A leucine in a short loop of the target lies at the middle of this site, offering a binder both its nonpolar side chain and its exposed backbone. The target is a PemK/MazF family toxin from a type II toxin-antitoxin system of Nocardia, possibly just one domain of the protein, and the binder is a nanobody of 118 residues.

Target sequence: MNEPTSQGEIWLVHTIAGRQFTVVVVDSTHMVRRRPAVLCARVLAAREVPSSLALLTVPLGDNQVVGVHEVSAFTRCSFLEHKGRLSDAELEQLNVCLRARFEL

Starting nanobody: QVQLQESGGGLVQAGGSLRLSCAASGTTSSIFKMGWYRQAPGKERELVAGISRSGTALYADSVKSRFTISRDNAKNTVYLQMNSLKPEDTAVYYCAALVVGRRVREYWGQGTQVTVSS

Backbone model:
């Protein structure tokens, strides 16, 4: 039905506990299309990110950021609503931040 | 390889201004983000301001409207204009850079002391 297909897509998801989050797909497009669960990073208010990690964030406007310090897997049934996707510039930032997290 | 050199710290009275600079050397690679952190005695290091290669800035709430971060990409230099300084701004200020080379790494300067007297 309604499922992620590529890196950088922005989605509303639900957790096992029943909460809803906005997330960005961080898995490569190849992995997204082949795996039953998809790695995502949370969209957070800028103040929710530990200040020591703030350079490892992707600003989205409206005082929101993507933080690569919290990456979780979500099953395909967790994906509720497609909200859009990152711009090319934002996706570049995401990938740089992911590489920085792992010193790659 | 990459070295960050801070300058511009010092002693200033409350209400005054200082301008910090940080020059990056040892790389021709893209410096993706640069920023300033600070650490006061007995406290954890915290972000003050960060700026992307394109000029998009992020500020800590405590310094918003008083501090302005800017960068000169040609010189690989970041600046922090600090206005309306308060004793609470007293700290060692560290430059940090996220550099995209063979690997993406975060580098830190040695720090510069800023002291704001009442």
């Amino acid at each position: 039905m309604n499922e992620p297909t590529s890196q950088g897509e922005i989605w509303l998801v639900h957790t096992i506990a029943g909460r809803q989050f906005t997330v960005v797909v961080v898995d490569s497009t190849h992995m997204v299309r082949r795996r039953p669960a998809v790695l995502c990073a949370r969209v957070l208010a800028a103040r929710e990110v530990p200040s020591s990690l703030a350079l490892l964030t992707v600003p989205l406007g409206d005082n929101q950021v993507v933080g690569v310090h919290e990456v979780s897997a979500f099953t395909r049934c967790s994906f509720l609503e497609h909200k859009g996707r990152l711009s090319d510039a934002e996706l570049e930032q995401l990938n740089v931040c992911l590489r920085a997290r792992f010193e790659l | 390889q990459v070295q960050l050199q801070e300058s511009g710290g010092g002693l200033v009275q409350a209400g005054g201004s200082l301008r910090l600079s940080c020059a990056a050397s040892g790389t021709t690679s893209s410096i993706f983000k640069m920023g300033w952190y600070r650490q006061a005695p007995g406290k954890e290091r915290e972000l003050v301001a960060g700026i992307s290669r394109s000029g998009t800035a992020l500020y800590a709430d405590s310094v918003k409207s008083r501090f302005t971060i800017s960068r000169d990409n040609a010189k690989n230099t970041v600046y922090l204009q600090m206005n309306s300084l308060k004793p609470e701004d007293t700290a060692v200020y560290y430059c940090a850079a996220l550099v995209v080379g063979r690997r993406v790494r975060e580098y830190w300067g040695q720090g510069t002391q800023v002291t704001v007297s009442s």

All structures here are computed, and every verdict on binding comes from a prediction of the interface rather than a measurement. Residues are numbered sequentially along each chain, without an antibody numbering scheme.

That leucine is target L55. At the start, binder K33 and Y37 lie against it, while binder F32, V100 and V104 meet a target helix around V96. Each variant is made from the best design so far, called the reference, and compared with it.

Q: What does R102E do to the binder's predicted affinity for the target?

A: Nothing meaningful, and the reference stays. Binder R102, in CDR3, hydrogen bonds to target R99 through its backbone, and glutamate keeps that bond. A main-chain contact can survive even a reversal of side-chain charge, which probably explains the indifference.

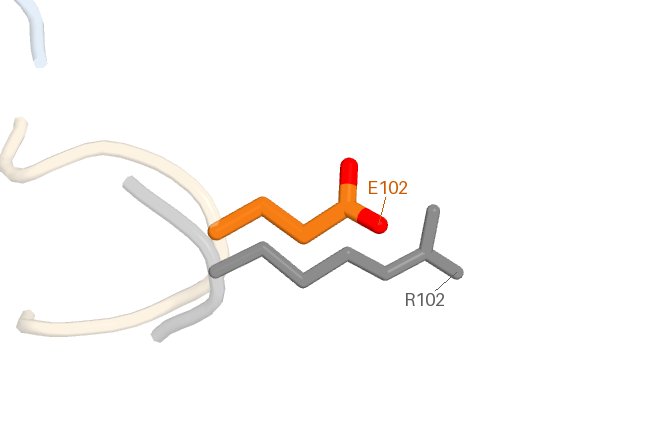
R102E, with the old side chain in gray and the new in orange; target residues, blue in these close-ups, are too distant to appear here. Only one of the repeated predictions is pictured each time, with dashes for its possible hydrogen bonds; the description keeps to bonds found in a majority of the models.

Q: Describe the predicted binding consequence of the E106L variant.

A: Improvement. This CDR3 position only grazes target L55, whether it holds glutamate or leucine, so the contacts do not explain the gain. Removing a charge from beside a nonpolar patch may help. E106L joins the reference.

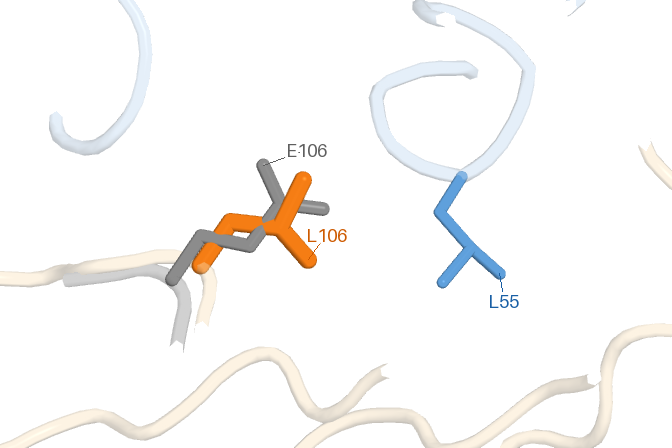
E106L beside target L55.

Q: Judge the L58I variant: does modelled binding drop?

A: No, it holds steady. Binder L58, in CDR2, has no lasting contact with the target, and isoleucine just brushes target A54. So light a touch apparently adds little, and the substitution is not kept.

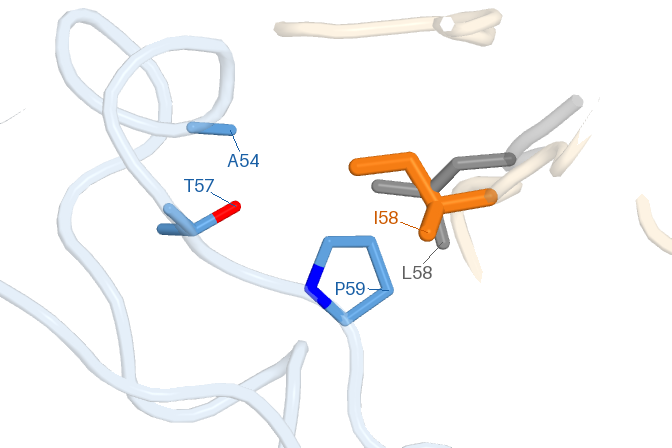
L58I with target A54, T57 and P59.

Q: Is the L98W variant predicted to bind the target worse?

A: No, better. Leucine at this CDR3 position rests against target L56, whereas tryptophan reaches L55, L56 and A100, spanning the target's loop and helix. Binder F32 also gains contact with target C97, and binder L58 with target A54. The broad indole ring seems to fill a nonpolar space that leucine only partly covers. L98W is carried forward.

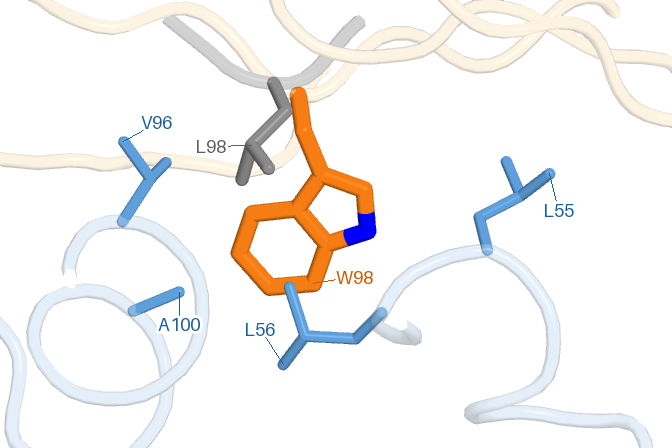
L98W among target L55, L56, V96 and A100.

Q: Is V100I together with R103H harmful or helpful to the modelled complex?

A: Harmful, so neither is kept. In CDR3, I100 settles against target V96, where valine only skims V96 and R99. H103 keeps arginine's contact with target L104 but gives up E103. Binder D61 gains target R47, but binder K33 stops packing against target L55, binder Y37 loses its hydrogen bond to the backbone of target S52, and binder V104 loses its backbone bond to target L104. These scattered losses suggest that the whole binder shifts, though neither substitution can be blamed alone.

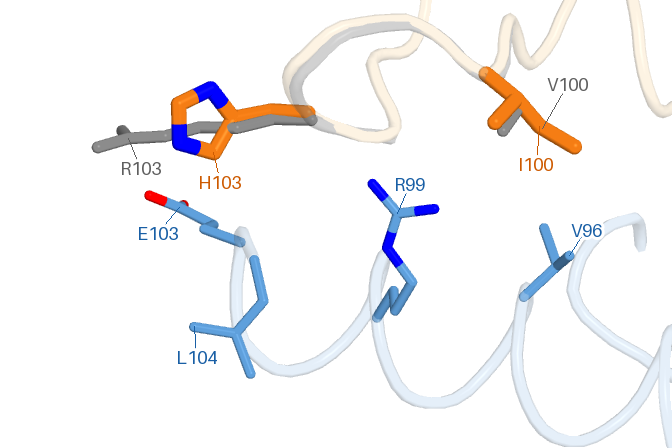
V100I and R103H with target V96, R99, E103 and L104.

Q: What does V104W do to the binder's predicted affinity?

A: Lowers it sharply. Binder V104, in CDR3, nestles against V96, R99 and A100 of the target helix and shares a backbone hydrogen bond with target L104. With tryptophan, the binder can no longer be placed with confidence, so there are no new contacts to read. The space probably fits a small branched side chain and little more. Valine stays.

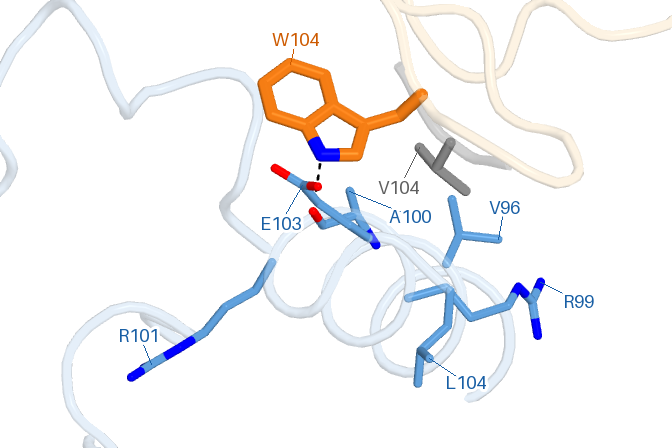
V104W with target V96, R99, A100 and L104.

Q: Describe the predicted binding consequence of the F32L variant.

A: Decline, and a steep one. Binder F32, in CDR1, lies against Q93, V96 and C97 of the target helix, and the leucine variant has no reliable docked structure. Leucine is nonpolar too, so the ring's size and flat face are probably what count. The reference keeps F32.

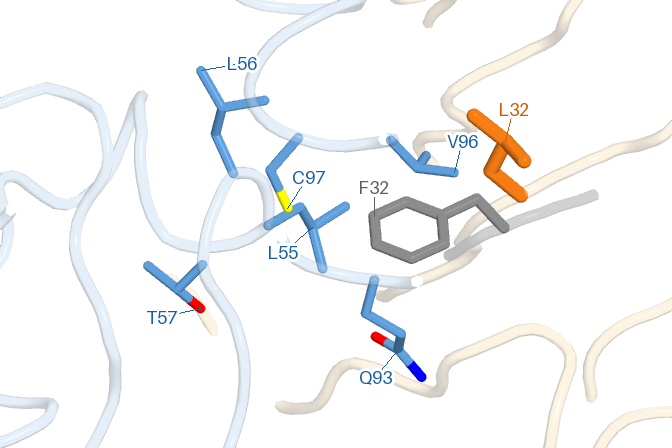
F32L with target Q93, V96 and C97.

Q: Judge the variant combining G101Y and R102E: does modelled binding drop?

A: Yes, it drops a long way, and both are discarded. In the reference, binder G101 grazes target R99 and binder R102 bonds to it through the backbone; the variant's placement is uncertain. Because R102E alone is neutral in the starting design, suspicion falls on G101Y. Glycine may allow a CDR3 turn that tyrosine cannot, although that change is not tested alone.

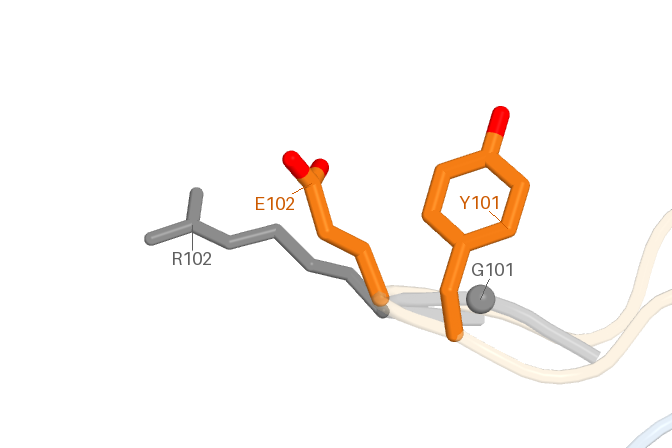
G101Y and R102E, with no target residue near enough to be drawn.

Q: Is the variant with L58S and W98Y predicted to bind worse?

A: No, about equally. Binder S58 gives up leucine's contact with target A54, while binder Y98 covers target L55, L56 and A100 just as tryptophan does. Unless opposing effects cancel, another large aromatic ring can serve here and the A54 contact is worth little. The reference is unchanged.

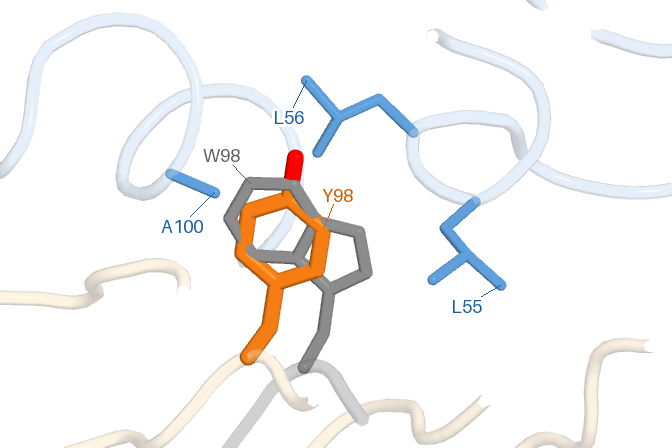
W98Y with target L55, L56 and A100.

Q: Is F32V together with L58I harmful or helpful to the modelled complex?

A: Very harmful, and neither is kept. The reference has binder F32 on target Q93, V96 and C97 and binder L58 on target A54, but the variant finds no dependable position. Since L58I is neutral on an earlier reference and F32L fares badly alone, losing the phenyl ring is the likelier cause.

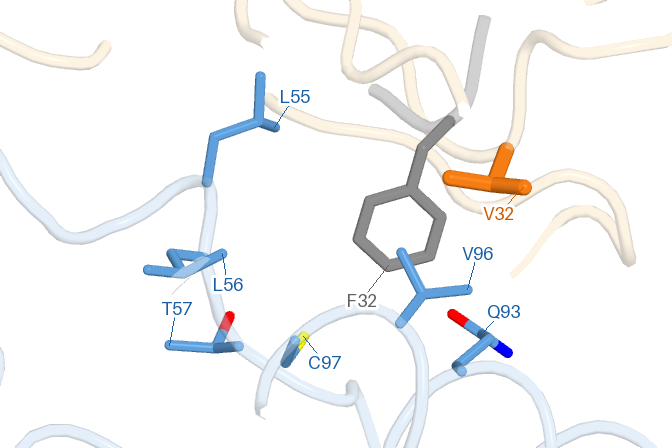
F32V with target Q93, V96 and C97.

Q: What does G35P combined with R102Q do to predicted affinity?

A: Lowers it greatly, so the reference stands. Binder G35, at the end of CDR1, lightly touches target L55, and binder R102 makes its backbone bond to target R99. After the substitutions, the modelled docking is unreliable. Position 102 tolerates glutamate, which makes proline the stronger suspect: it restricts the backbone and removes an amide hydrogen, which could distort the nanobody's strand. The pair does not prove this.

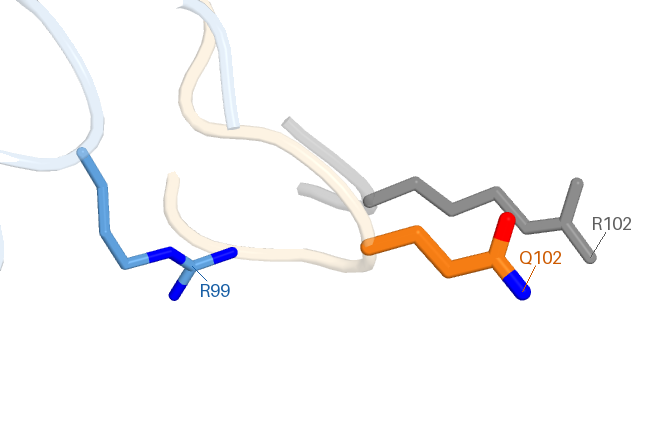
R102Q beside target R99.

Q: Describe the predicted binding consequence of the V104F variant.

A: Decline, by a wide margin. Valine's fit against target V96, R99 and A100 and its backbone bond to target L104 give way to a complex that cannot be modelled confidently. Phenylalanine and tryptophan fare alike, strengthening the inference that this spot lacks room for a ring. The binder keeps V104.

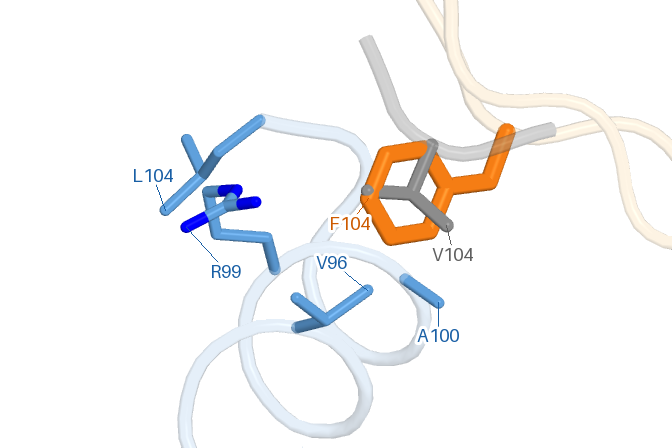
V104F with target V96, R99, A100 and L104.

Q: Judge the R103K variant: does modelled binding drop?

A: No, it holds steady. Lysine lies along target E103 and L104 as the binder's arginine does. One long, positive side chain apparently stands in for another, and R103 remains in the reference.

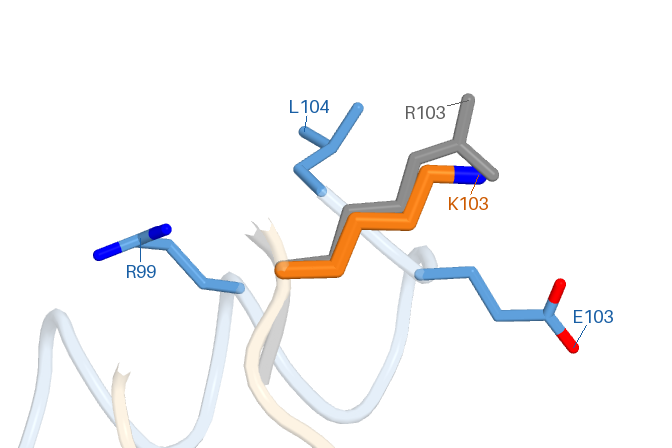
R103K with target R99, E103 and L104.

Q: Is the variant with K33N and L58I predicted to bind worse?

A: No, far better, and both join the reference. In CDR1, N33 preserves lysine's hydrogen bonds to the backbone of target L55 and T57, as well as its packing against L55. Binder I58 trades target A54 for A46, P59 and V65. Binder S52 now meets target P59, binder T56 meets target L60, and binder Y37 meets target S51. In exchange, Y37 loses its bond to the backbone of target S52, and binder L47 leaves target L55.

The shorter asparagine may draw the binder closer, letting CDR2 settle onto the target strand. L58I alone makes none of those contacts on an earlier reference, but K33N is not tested alone, so the credit belongs to the pair.

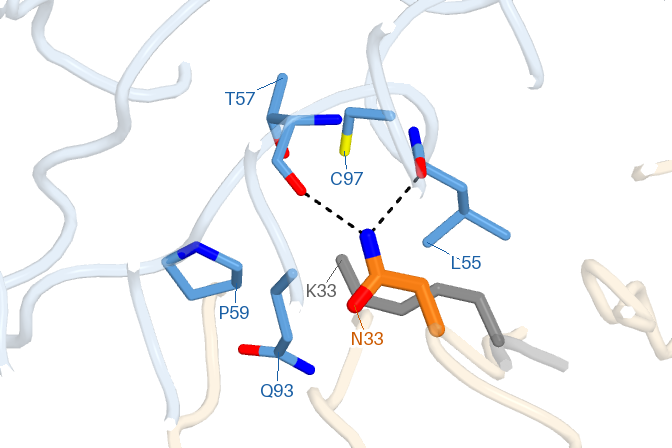
K33N with target L55, T57 and P59.

Q: Is A96F together with W98Y harmful or helpful to the modelled complex?

A: Harmful, so both are dropped. In CDR3, F96 presses on target L55, which alanine only brushes. Binder W98 in this reference covers target L55, L56 and A100 and hydrogen bonds to the L55 backbone. Y98 instead bonds to the backbone of target L53 and A54 and rests on A54 and L56, leaving A100.

Binder N33 and Y37 stop packing against target L55, while binder L47 starts. Y37 also gains target A54 and moves its hydrogen bond from the backbone of target S51 to that of L55. Since W98Y is tolerated in an earlier pairing, F96 may be crowding the loop, though tyrosine could also suit this reference less well.

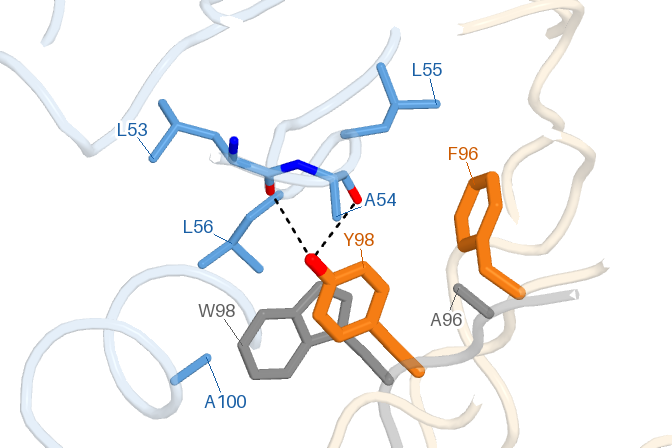
A96F and W98Y with target L53, A54, L55, L56 and A100.

Q: What does R103G do to the binder's predicted affinity?

A: Nothing meaningful. Glycine abandons the contacts that binder R103 makes with target E103 and L104 and merely skims target R99. Those contacts therefore seem to contribute little, and the reference stays.

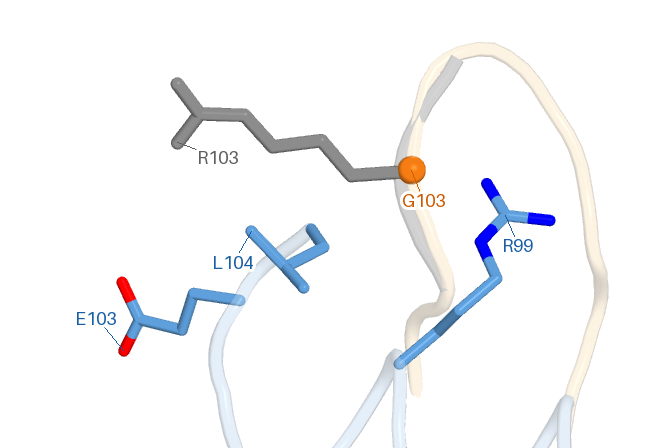
R103G with target R99, E103 and L104.

The best design overall carries K33N, L58I, L98W and E106L. Its modelled interface is confident, and it is predicted to bind far better than the starting nanobody.

Final sequence: QVQLQESGGGLVQAGGSLRLSCAASGTTSSIFNMGWYRQAPGKERELVAGISRSGTAIYADSVKSRFTISRDNAKNTVYLQMNSLKPEDTAVYYCAAWVVGRRVRLYWGQGTQVTVSS

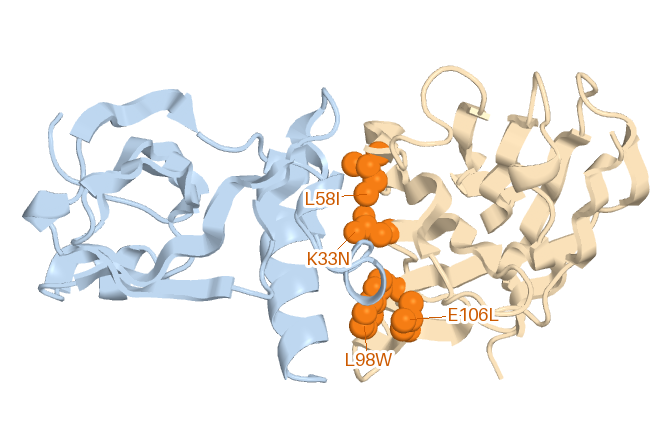
The final complex, with the target in pale blue, the binder in pale orange and the side chains that differ from the start as orange spheres.

For this target, the predictions favor close nonpolar cover of the L55 and L56 loop and the helix around V96. On the binder, that means phenylalanine at 32, a small branched valine at 104, and a large aromatic at 98, where tryptophan also bonds to the target backbone. They favor N33, bonding to the backbone of target L55 and T57, paired with I58 against target A46, P59 and V65. Leucine is preferred to glutamate at binder position 106, while the side chains at 102 and 103 appear to matter little.

The predictions argue against smaller aliphatic residues at binder position 32 and aromatic rings at 104. More tentatively, because these changes are tested only in pairs, they also discourage proline at 35, phenylalanine at 96, tyrosine at 101, and V100I combined with R103H.